# Side-chain replacements in a minibinder against a viral TATA-box binding protein

The target was the TATA-box binding protein from Nucleocytoviricota.

Target sequence: MSIDDEWDNFLDNVDDANIDNDDDEKIDERGEMVVPDTSDIYISTKTKIIYLTEENLDIDSIFWKIPITDYDDQSEGIIKKQMKIVCKTKEHVESIEKLINNESYKHSKIIKHIDNPAGRVIKFNHVRKVSVGLCKKDLIYTRTKEKSAFYNCFVVTLRILYEGVFKEIHVKVFNTGKLEIPGARNDEILSIVINKVLSIIGNVIDTKISIIEDKTENVLINSNFNCGFYINRESLFNILRYKYKIHACYDPCSYPGIQCVYYYDSLNKVSISNSIDYKKTDKKDKNIQKISYMIFRTGSILIVGKCSEEVLRIVYEYVKTLLTTEYREIMTSNIDRSEQKVKAPISKQRKKVIYVNNNPDSNIAV

Starting binder sequence: GSIIVEIEIVIWDEDGEEELYEDTQVFEFDLEDLGNSQELPLQEVMKKVWVMIQQLVVDNDLENEDWTAVVKFEFSDG

Predicted complex (target, then binder):
């Protein structure tokens, strides 16, 4: 089955009036429906966010000065660095090309090039992605897949020796004095990586750089769970909006998931779950954490936000309780798709556009 | 044999007048894996898109700002 057929099926798979015996409906000895079990929350990724005492880093200069450890040296160090470079003049392009030509194991790809002297707003713009050095993935793959460029940061791949094994850790370094370390679940590894990156950057800029210790955990968490039953999204959307007063977005023509935001006041440790209470807050208040969650027909729920695991569990328990409480009103049957006929547009190209905004109030009149 | 899903995300300010950020990511699904296990779930693609949006928001310090994301999907044979 092609991706195009899956997309059409997904959009066409609205509430089905069929109720069959293969659904998970169970009835206890009193004749009441038994609510299916909800899965545990599963954290799929964690990205640690670290703020530095130096709030303005000249990443365009620092990037070229970072020493690269040869992969074959079998030692610790930065083995690869990558950055998106924007050049506003032809002279800047020439200088960058000289810097690239001085490096071993480099790769450069031009992403955008505008050279139009007659242009009214932009007469010249040149954007490229540069990589210097090699990591394990570069040696394993016979064909290189291009990754997206990074704005306002560069990325290093740091190799460390931990418990007798080399590990490669990605670190994003932002011009605003922020580090992001994806996948760093081990606090000991995290501490080693932070100390080594600070030492390297500090030596490059000849300035001691420290982290800002913050008692609030700064982690971007991507997680999911399953509520154990299929969901009638039209019924759930109405309940979310009118019973719970949650500003929810649901556009079945574009995207069949129901998008919601959970608000948590980390200073007072109080949840703000409805639109009325949220409107009483300062929308620019950095103590109000915004945790996004999305509910799919399959009972799958995605929870993503910059929050602690404690706050994540609060959101998880809230959404779980809401869905299980409303089970009778929102459950639906599973649709058997095992013998679905396949359209055969093997080389057909498909395009879709969706719009997402961060303020559910803009989509709902209150 | 593979299926390429190119996802372009552009983040705009509230009024839609200034481009704040732009990114493109490409996902490749091996047709051999699809033939062996199951159809590519559109739900899983949308989960990836949602994670990308939230990551971009955090990367650009946009959590407390008004923004709109325009997400373009392109599916093609590899």
């Amino acid at each position: 089955m092609s991706i195009d057929d899956e997309w059409d099926n997904f959009l066409d798979n609205v509430d089905d009036a069929n109720i069959d015996n293969d659904d998970d409906e169970k009835i206890d000895e009193r004749g009441e429906m038994v609510v299916p079990d909800t899965s545990d929350i599963y954290i799929s990724t964690k990205t640690k966010i670290i703020y530095l005492t130096e709030e303005n880093l000249d990443i365009d200069s620092i990037f070229w000065k970072i020493p690269i450890t040869d992969y074959d040296d079998q030692s610790e160090g930065i083995i690869k660095k990558q950055m998106k470079i924007v050049c506003k003049t032809k002279e800047h392009v020439e200088s960058i090309e000289k810097l690239i030509n001085n490096e071993s194991y480099k790769h450069s790809k031009i992403i955008k090039h505008i050279d139009n002297p007659a242009g009214r707003v932009i007469k010249f713009n040149h954007v490229r992605k540069v990589s210097v050095g090699l990591c394990k993935k570069d040696l394993i793959y016979t064909r290189t897949k291009e990754k997206s460029a990074f704005y306002n940061c560069f990325v290093v791949t740091l190799r460390i020796l931990y418990e007798g094994v080399f590990k490669e850790i990605h670190v994003k370094v932002f011009n605003t004095g922020k580090l992001e370390i994806p996948g760093a679940r081990n606090d000991e590894i995290l501490s080693i990586v932070i100390n080594k990156v600070l030492s390297i950057i500090g030596n490059v800029i000849d300035t001691k750089i420290s982290i800002i210790e913050d008692k609030t955990e700064n982690v971007l968490i991507n997680s999911n769970f399953n509520c154990g039953f299929y969901i009638n999204r039209e019924s759930l959307f109405n309940i979310l909006r009118y019973k719970y007063k949650i500003h929810a977005c649901y556009d079945p023509c574009s995207y069949p998931g129901i998008q919601c935001v959970y608000y948590y006041d980390s200073l007072n440790k109080v949840s703000i779950s409805n639109s009325i209470d949220y409107k009483k807050t300062d929308k620019k208040d950095k103590n109000i954490q915004k945790i996004s969650y999305m509910i799919f027909r399959t009972g799958s729920i995605l929870i993503v936000g910059k929050c602690s695991e404690e706050v994540l569990r609060i959101v998880y328990e809230y959404v779980k309780t809401l869905l299980t409480t409303e089970y009778r009103e929102i459950m639906t049957s599973n649709i058997d798709r095992s013998e679905q006929k396949v359209k055969a547009p093997i080389s057909k190209q498909r395009k879709k556009v969706i719009y997402v905004n961060n303020n559910p109030d803009s989509n709902i009149a209150v | 044999g593979s299926i390429i899903v190119e996802i372009e995300i552009v983040i705009w300010d509230e009024d839609g007048e200034e481009e704040l950020y732009e990114d493109t990511q490409v996902f490749e699904f091996d047709l051999e894996d699809l033939g062996n296990s199951q159809e590519l779930p559109l739900q899983e693609v949308m989960k990836k898109v949602w994670v990308m949006i939230q990551q971009l928001v955090v990367d650009n310090d946009l959590e407390n700002e008004d923004w709109t994301a325009v997400v373009k999907f392109e599916f093609s044979d590899g």

All structures and outcomes described here were predicted computationally, and none was measured.

## Variant 1: F73I

Phe73, in the binder's third strand, made a backbone hydrogen bond with target Lys352 and rested against both that residue and Ile354. When F73I was tried, predicted binding rose above that of the starting design.

Ile73 kept the backbone bond but gave up the packing. The aromatic ring was apparently dispensable, and the preference of β-branched isoleucine for strands may have steadied the pairing. This variant became the baseline, the design on which further replacements were made.

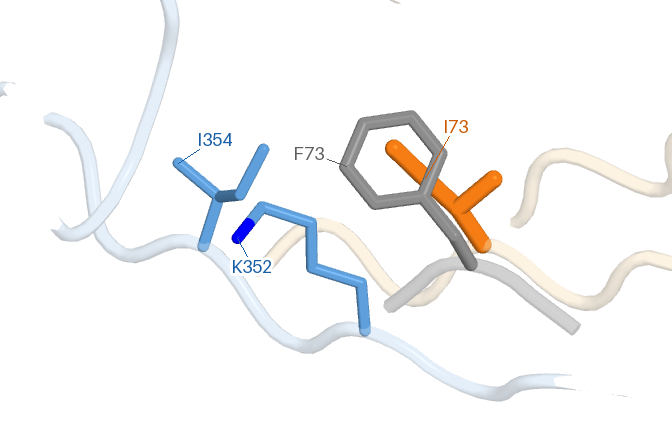
F73I beside target Lys352 and Ile354, with the old side chain in gray, the new one in orange and target residues in blue. Here and below, any dashes link polar atoms that lie close in one sampled model; the text counts only contacts that most of the models share.

## Variant 2: K48R and F75V

Lys48, in the binder's helix, had no lasting target contact, while Phe75, in the third strand, lay against target Arg350 and paired with its backbone. Compared with the baseline, K48R with F75V was predicted to bind far more weakly.

The variant could not be placed reliably on the target, so contacts could not explain the loss, and neither replacement could be blamed alone. Both were discarded.

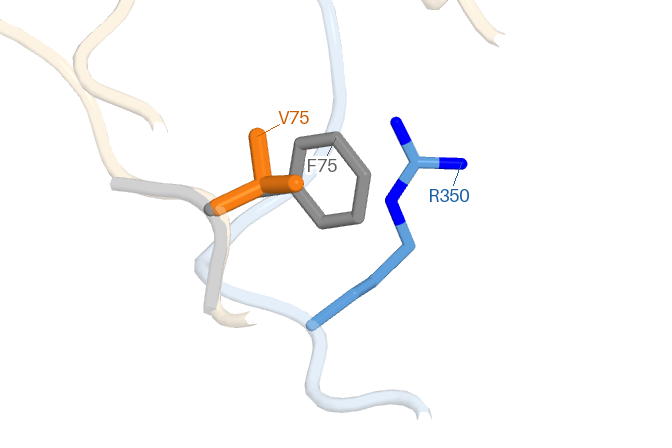
F75V near target Arg350, with the variant superimposed on the earlier design's pose.

## Variant 3: E39Q and D66P

Binder Glu39, in the helix, had no regular partner on the target, and loop residue Asp66 formed a salt bridge with target Lys283. The computed effect of E39Q with D66P was inconsequential.

Gln39 hydrogen-bonded to target Ser338, while Pro66 lost the salt bridge and only grazed target Asn358. Elsewhere, target Ser292 exchanged its hydrogen bond with binder Trp50 for one with Gln54. Gains and losses may have cancelled, and the baseline was retained.

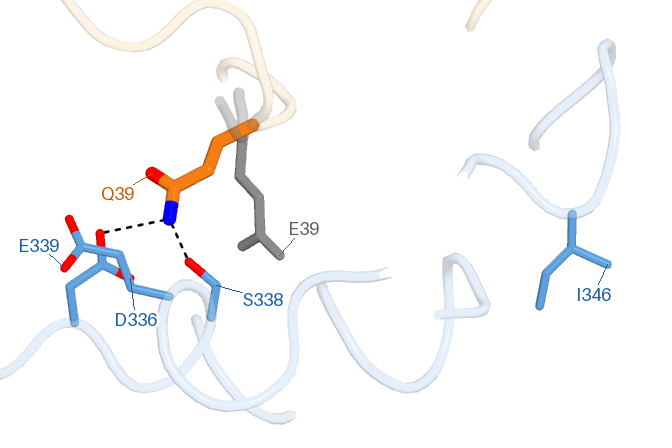
E39Q with target Asp336, Ser338, Glu339 and Ile346.

## Variant 4: Y21A and L42D

Tyr21, in the binder's second strand, leaned on target Tyr151, whereas helix residue Leu42 made no persistent contact in the baseline. Set against that design, the variant carrying Y21A and L42D was modelled as a stronger binder.

Ala21 only brushed Tyr151, and Asp42 settled against target Trp7 and Leu11. Binder Met46 also left target Ile354 and gained contact with Met294. Aspartate is an unlikely partner for nonpolar side chains, so the benefit may have come from a reseating of the helix, although neither replacement was tested alone. Both were carried forward.

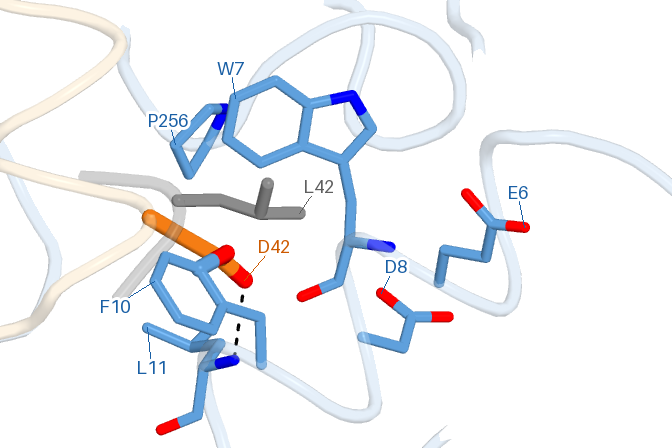
L42D with target Glu6, Trp7, Asp8, Phe10, Leu11 and Pro256.

## Variant 5: L20G

Leu20, in the binder's second strand, made only glancing contact with target Tyr151. Introducing L20G gave looser predicted binding.

Gly20 had no stable contact, and the binder shifted on the target. New interactions appeared, including a salt bridge from binder Asp30 to target Lys145, but binder Trp50 lost target Ser292 and Val356, and binder Val51 lost target Leu302. Glycine is flexible and forms strands poorly, so it may have loosened the sheet supporting the helix. Leu20 was kept.

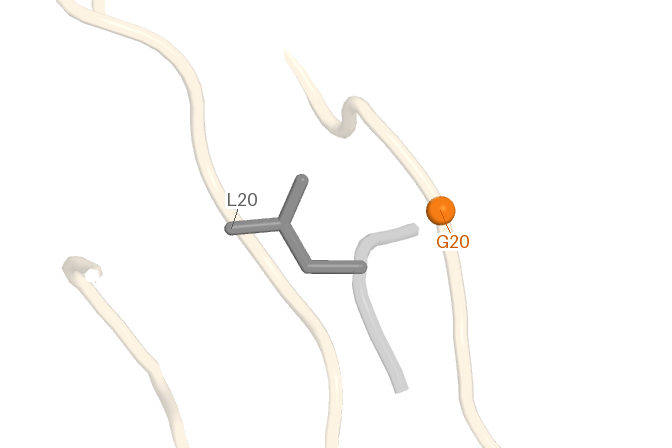
L20G, with the old binder superimposed on the new pose and no target residue near enough to be drawn.

## Variant 6: F75L

Binder Phe75 now touched target Trp7 as well as Arg350, its backbone partner. When F75L was tried, modelled binding held steady.

Leu75 lost Trp7 but preserved the backbone bond and packing with Arg350. The pose shifted, bringing binder Pro41 against target Ile354 and breaking the hydrogen bond from binder Glu74 to target Gln349. An aromatic ring therefore seemed unnecessary at position 75, which suggested that its removal alone did not explain variant 2. The replacement was not adopted.

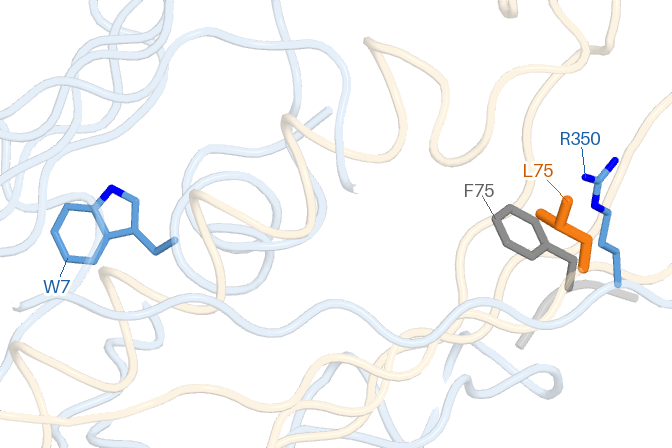
F75L with target Trp7 and Arg350.

## Variant 7: E28I

Glu28, in the binder's second strand, had formed a salt bridge with target Lys145 in the starting design but had no consistent partner in the baseline. E28I and the baseline were equivalent in predicted binding.

Ile28 likewise found no partner, although binder Lys47 gained a hydrogen bond to target Asn224. Position 28 probably contributed little to this interface, whether charged or nonpolar. Glu28 remained.

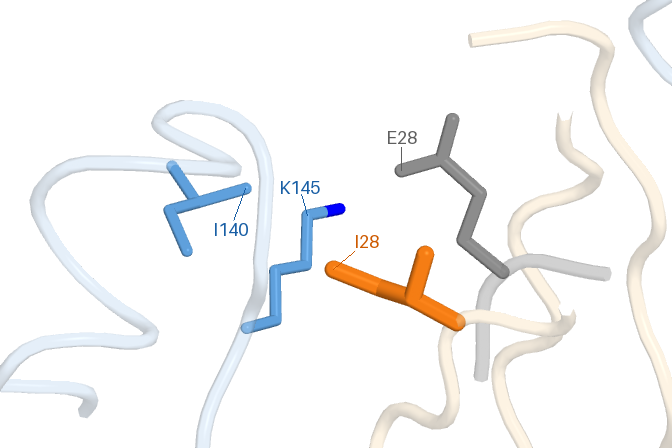
E28I with target Ile140 and Lys145.

## Variant 8: P41L

Pro41, early in the binder's helix, sat against target Phe10 and Val14. The computed effect of P41L was beneficial.

Leu41 left those residues and only skimmed target Arg350. Binder Leu31 now met target Ile346, binder Gln38 met Arg350, and binder Lys47 hydrogen-bonded to target Asn224, while some contacts with target Thr298 and Gln349 were lost. Leucine supplies the backbone amide hydrogen that proline lacks, so the gain plausibly came from a more regular helix that positioned its neighbors better. P41L joined the baseline.

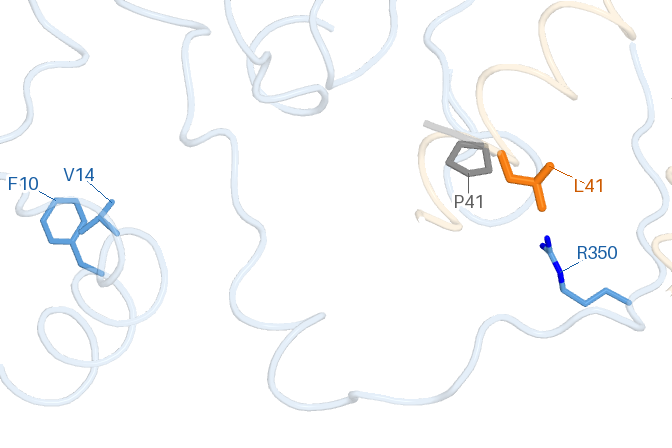
P41L with target Phe10, Val14 and Arg350.

## Variant 9: E65D and S76E

Binder loop residue Glu65 formed a salt bridge with target Lys284 and a backbone hydrogen bond to Asn358. Ser76, in the binder's third strand, paired with the backbone of target Lys348. With E65D and S76E, the design was predicted to bind about as well as the baseline.

The shorter Asp65 kept the bond to Asn358 but lost the salt bridge, and Glu76 made only slight contact with Lys348. The lost interactions, at either end of the paired strand, were probably minor. Neither replacement was kept.

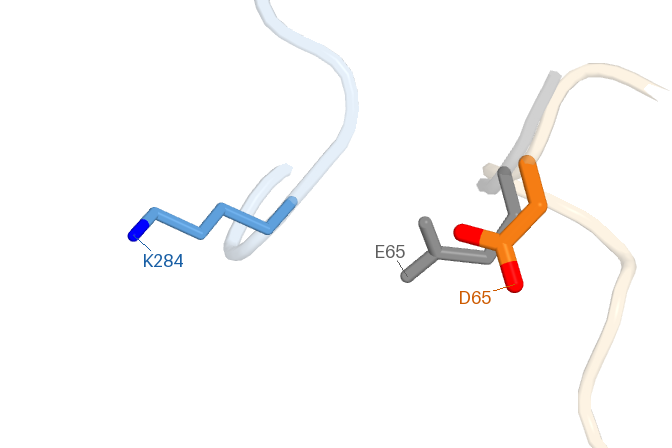
E65D with target Lys284.

## Variant 10: S2T and W50M

Ser2, in the binder's first strand, had no lasting target contact. Helix residue Trp50 nestled among target Gln259, Met294, Leu302 and Val356 and hydrogen-bonded to Ser292. Introducing S2T and W50M left predicted binding about the same.

Thr2 remained without a partner. Met50 retained Gln259, Met294 and Leu302 but lost Val356 and Ser292, while binder Thr68 gained a hydrogen bond to target Asn357. Flexible, nonpolar methionine apparently covered enough of the patch to stand in for tryptophan. The baseline was unchanged.

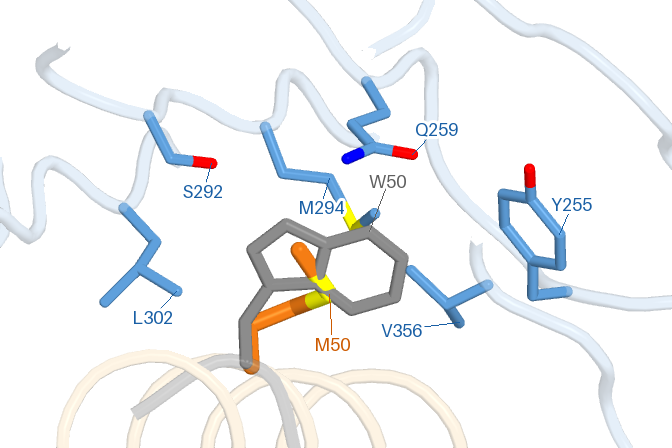
W50M with target Tyr255, Gln259, Ser292, Met294, Leu302 and Val356.

## Variant 11: V26W

Val26, in the binder's second strand, did not consistently reach the target. When V26W was tried, computed binding stayed level.

Trp26 reached target Lys145. Aromatic rings can lie favorably along lysine, but this contact was probably too peripheral to matter. Val26 was retained.

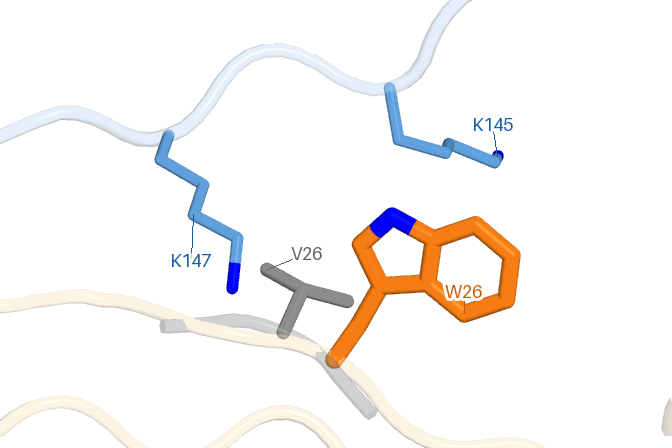
V26W with target Lys145 and Lys147.

## Variant 12: E39V and D66R

Binder Glu39 now formed a salt bridge with target Arg297 but lay near the like charge of target Glu339. Binder Asp66 only grazed target Asn358. Against the baseline, E39V with D66R was predicted to be equivalent.

Val39 rested against Arg297, and Arg66 lightly touched target Asn358 and Asn359. Binder Asn36 and Gln38 gained backbone bonds with target Val342 and Gln340, respectively, while binder Asp42 lost a salt bridge to target Arg350. Removing an attraction together with a repulsion at position 39 may have produced little net change. Neither replacement was carried forward.

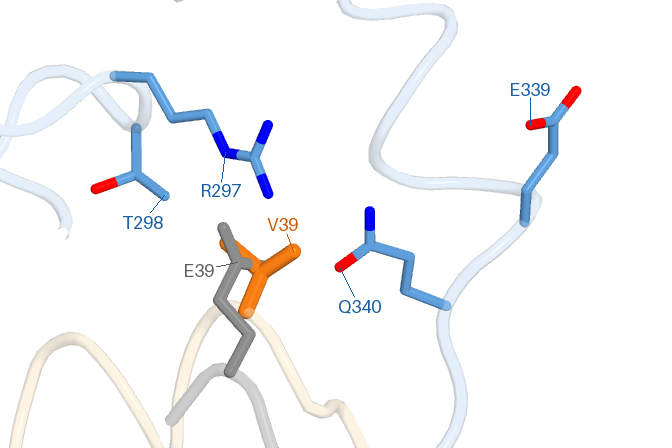
E39V with target Arg297, Thr298, Glu339 and Gln340.

## Variant 13: D59T and D61L

Asp59, near the end of the binder's helix, formed a salt bridge with target Lys172, touched Phe174 and made a backbone hydrogen bond to Lys178, though it lay near the like-charged Glu180. Binder Asp61, in the following loop, formed a salt bridge with Lys178. The computed effect of D59T with D61L was detrimental.

Thr59 touched only Glu180, Leu61 had no stable partner, and binder Val58 lost its backbone bond to Lys178. A new salt bridge from binder Glu22 to target Lys129 apparently did not compensate. Lost charge pairing with Lys172 and Lys178 was the likely cause, although the share of each replacement was unknown. Both were rejected.

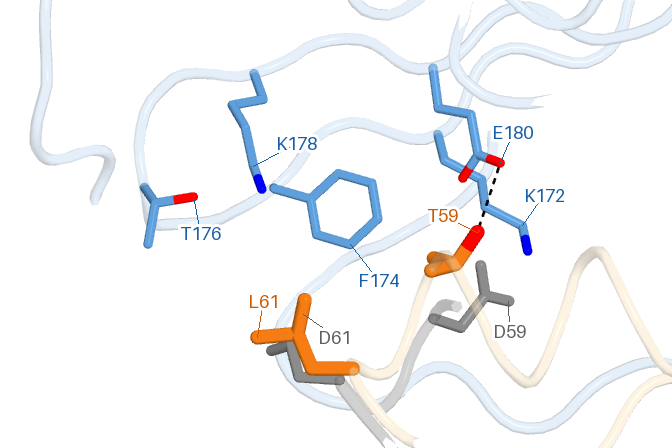
D59T and D61L with target Lys172, Phe174, Thr176, Lys178 and Glu180.

## The final design and what the predictions favored

The best design was variant 8, which carried Y21A, P41L, L42D and F73I. Its interface was modelled with confidence, and its predicted binding was far better than that of the starting design.

Final binder sequence: GSIIVEIEIVIWDEDGEEELAEDTQVFEFDLEDLGNSQELLDQEVMKKVWVMIQQLVVDNDLENEDWTAVVKIEFSDG

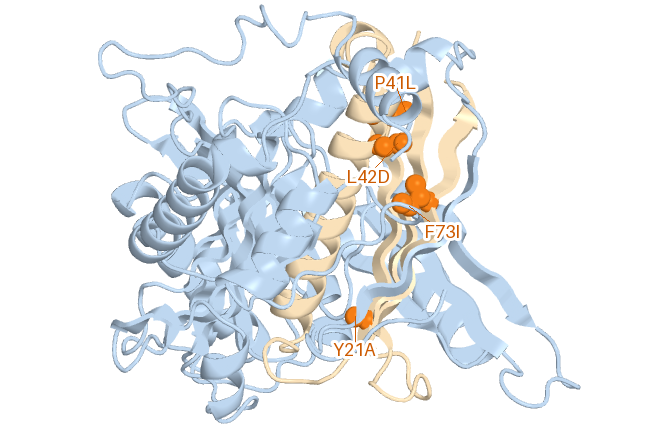
The final complex, with the target in pale blue, the binder in pale orange and side chains that differ from the start as orange spheres.

The predictions favored a binder that combined a paired strand with a well-seated helix. Binder residues 67 to 77 ran along target residues 358 to 348, held by backbone hydrogen bonds. Here isoleucine was preferred to phenylalanine at binder position 73, and either phenylalanine or leucine served at 75.

On the binder's helix, Met46, Lys47, Trp50 and Val51 covered a largely nonpolar target surface around Met294, Phe296 and Leu302. A large hydrophobic side chain, tryptophan or methionine, suited position 50. Leucine was favored over proline at 41, and Asp42, which ultimately paired with target Arg350, was favored in combination with Ala21. At the helix's far end, acidic side chains at 59 and 61 complemented target Lys172 and Lys178.

The predictions argued against removing those acids together, placing glycine at strand position 20, or combining K48R with F75V. The replacements tried at peripheral binder positions 26, 28, 39, 65, 66 and 76 made little predicted difference, even when they added contacts.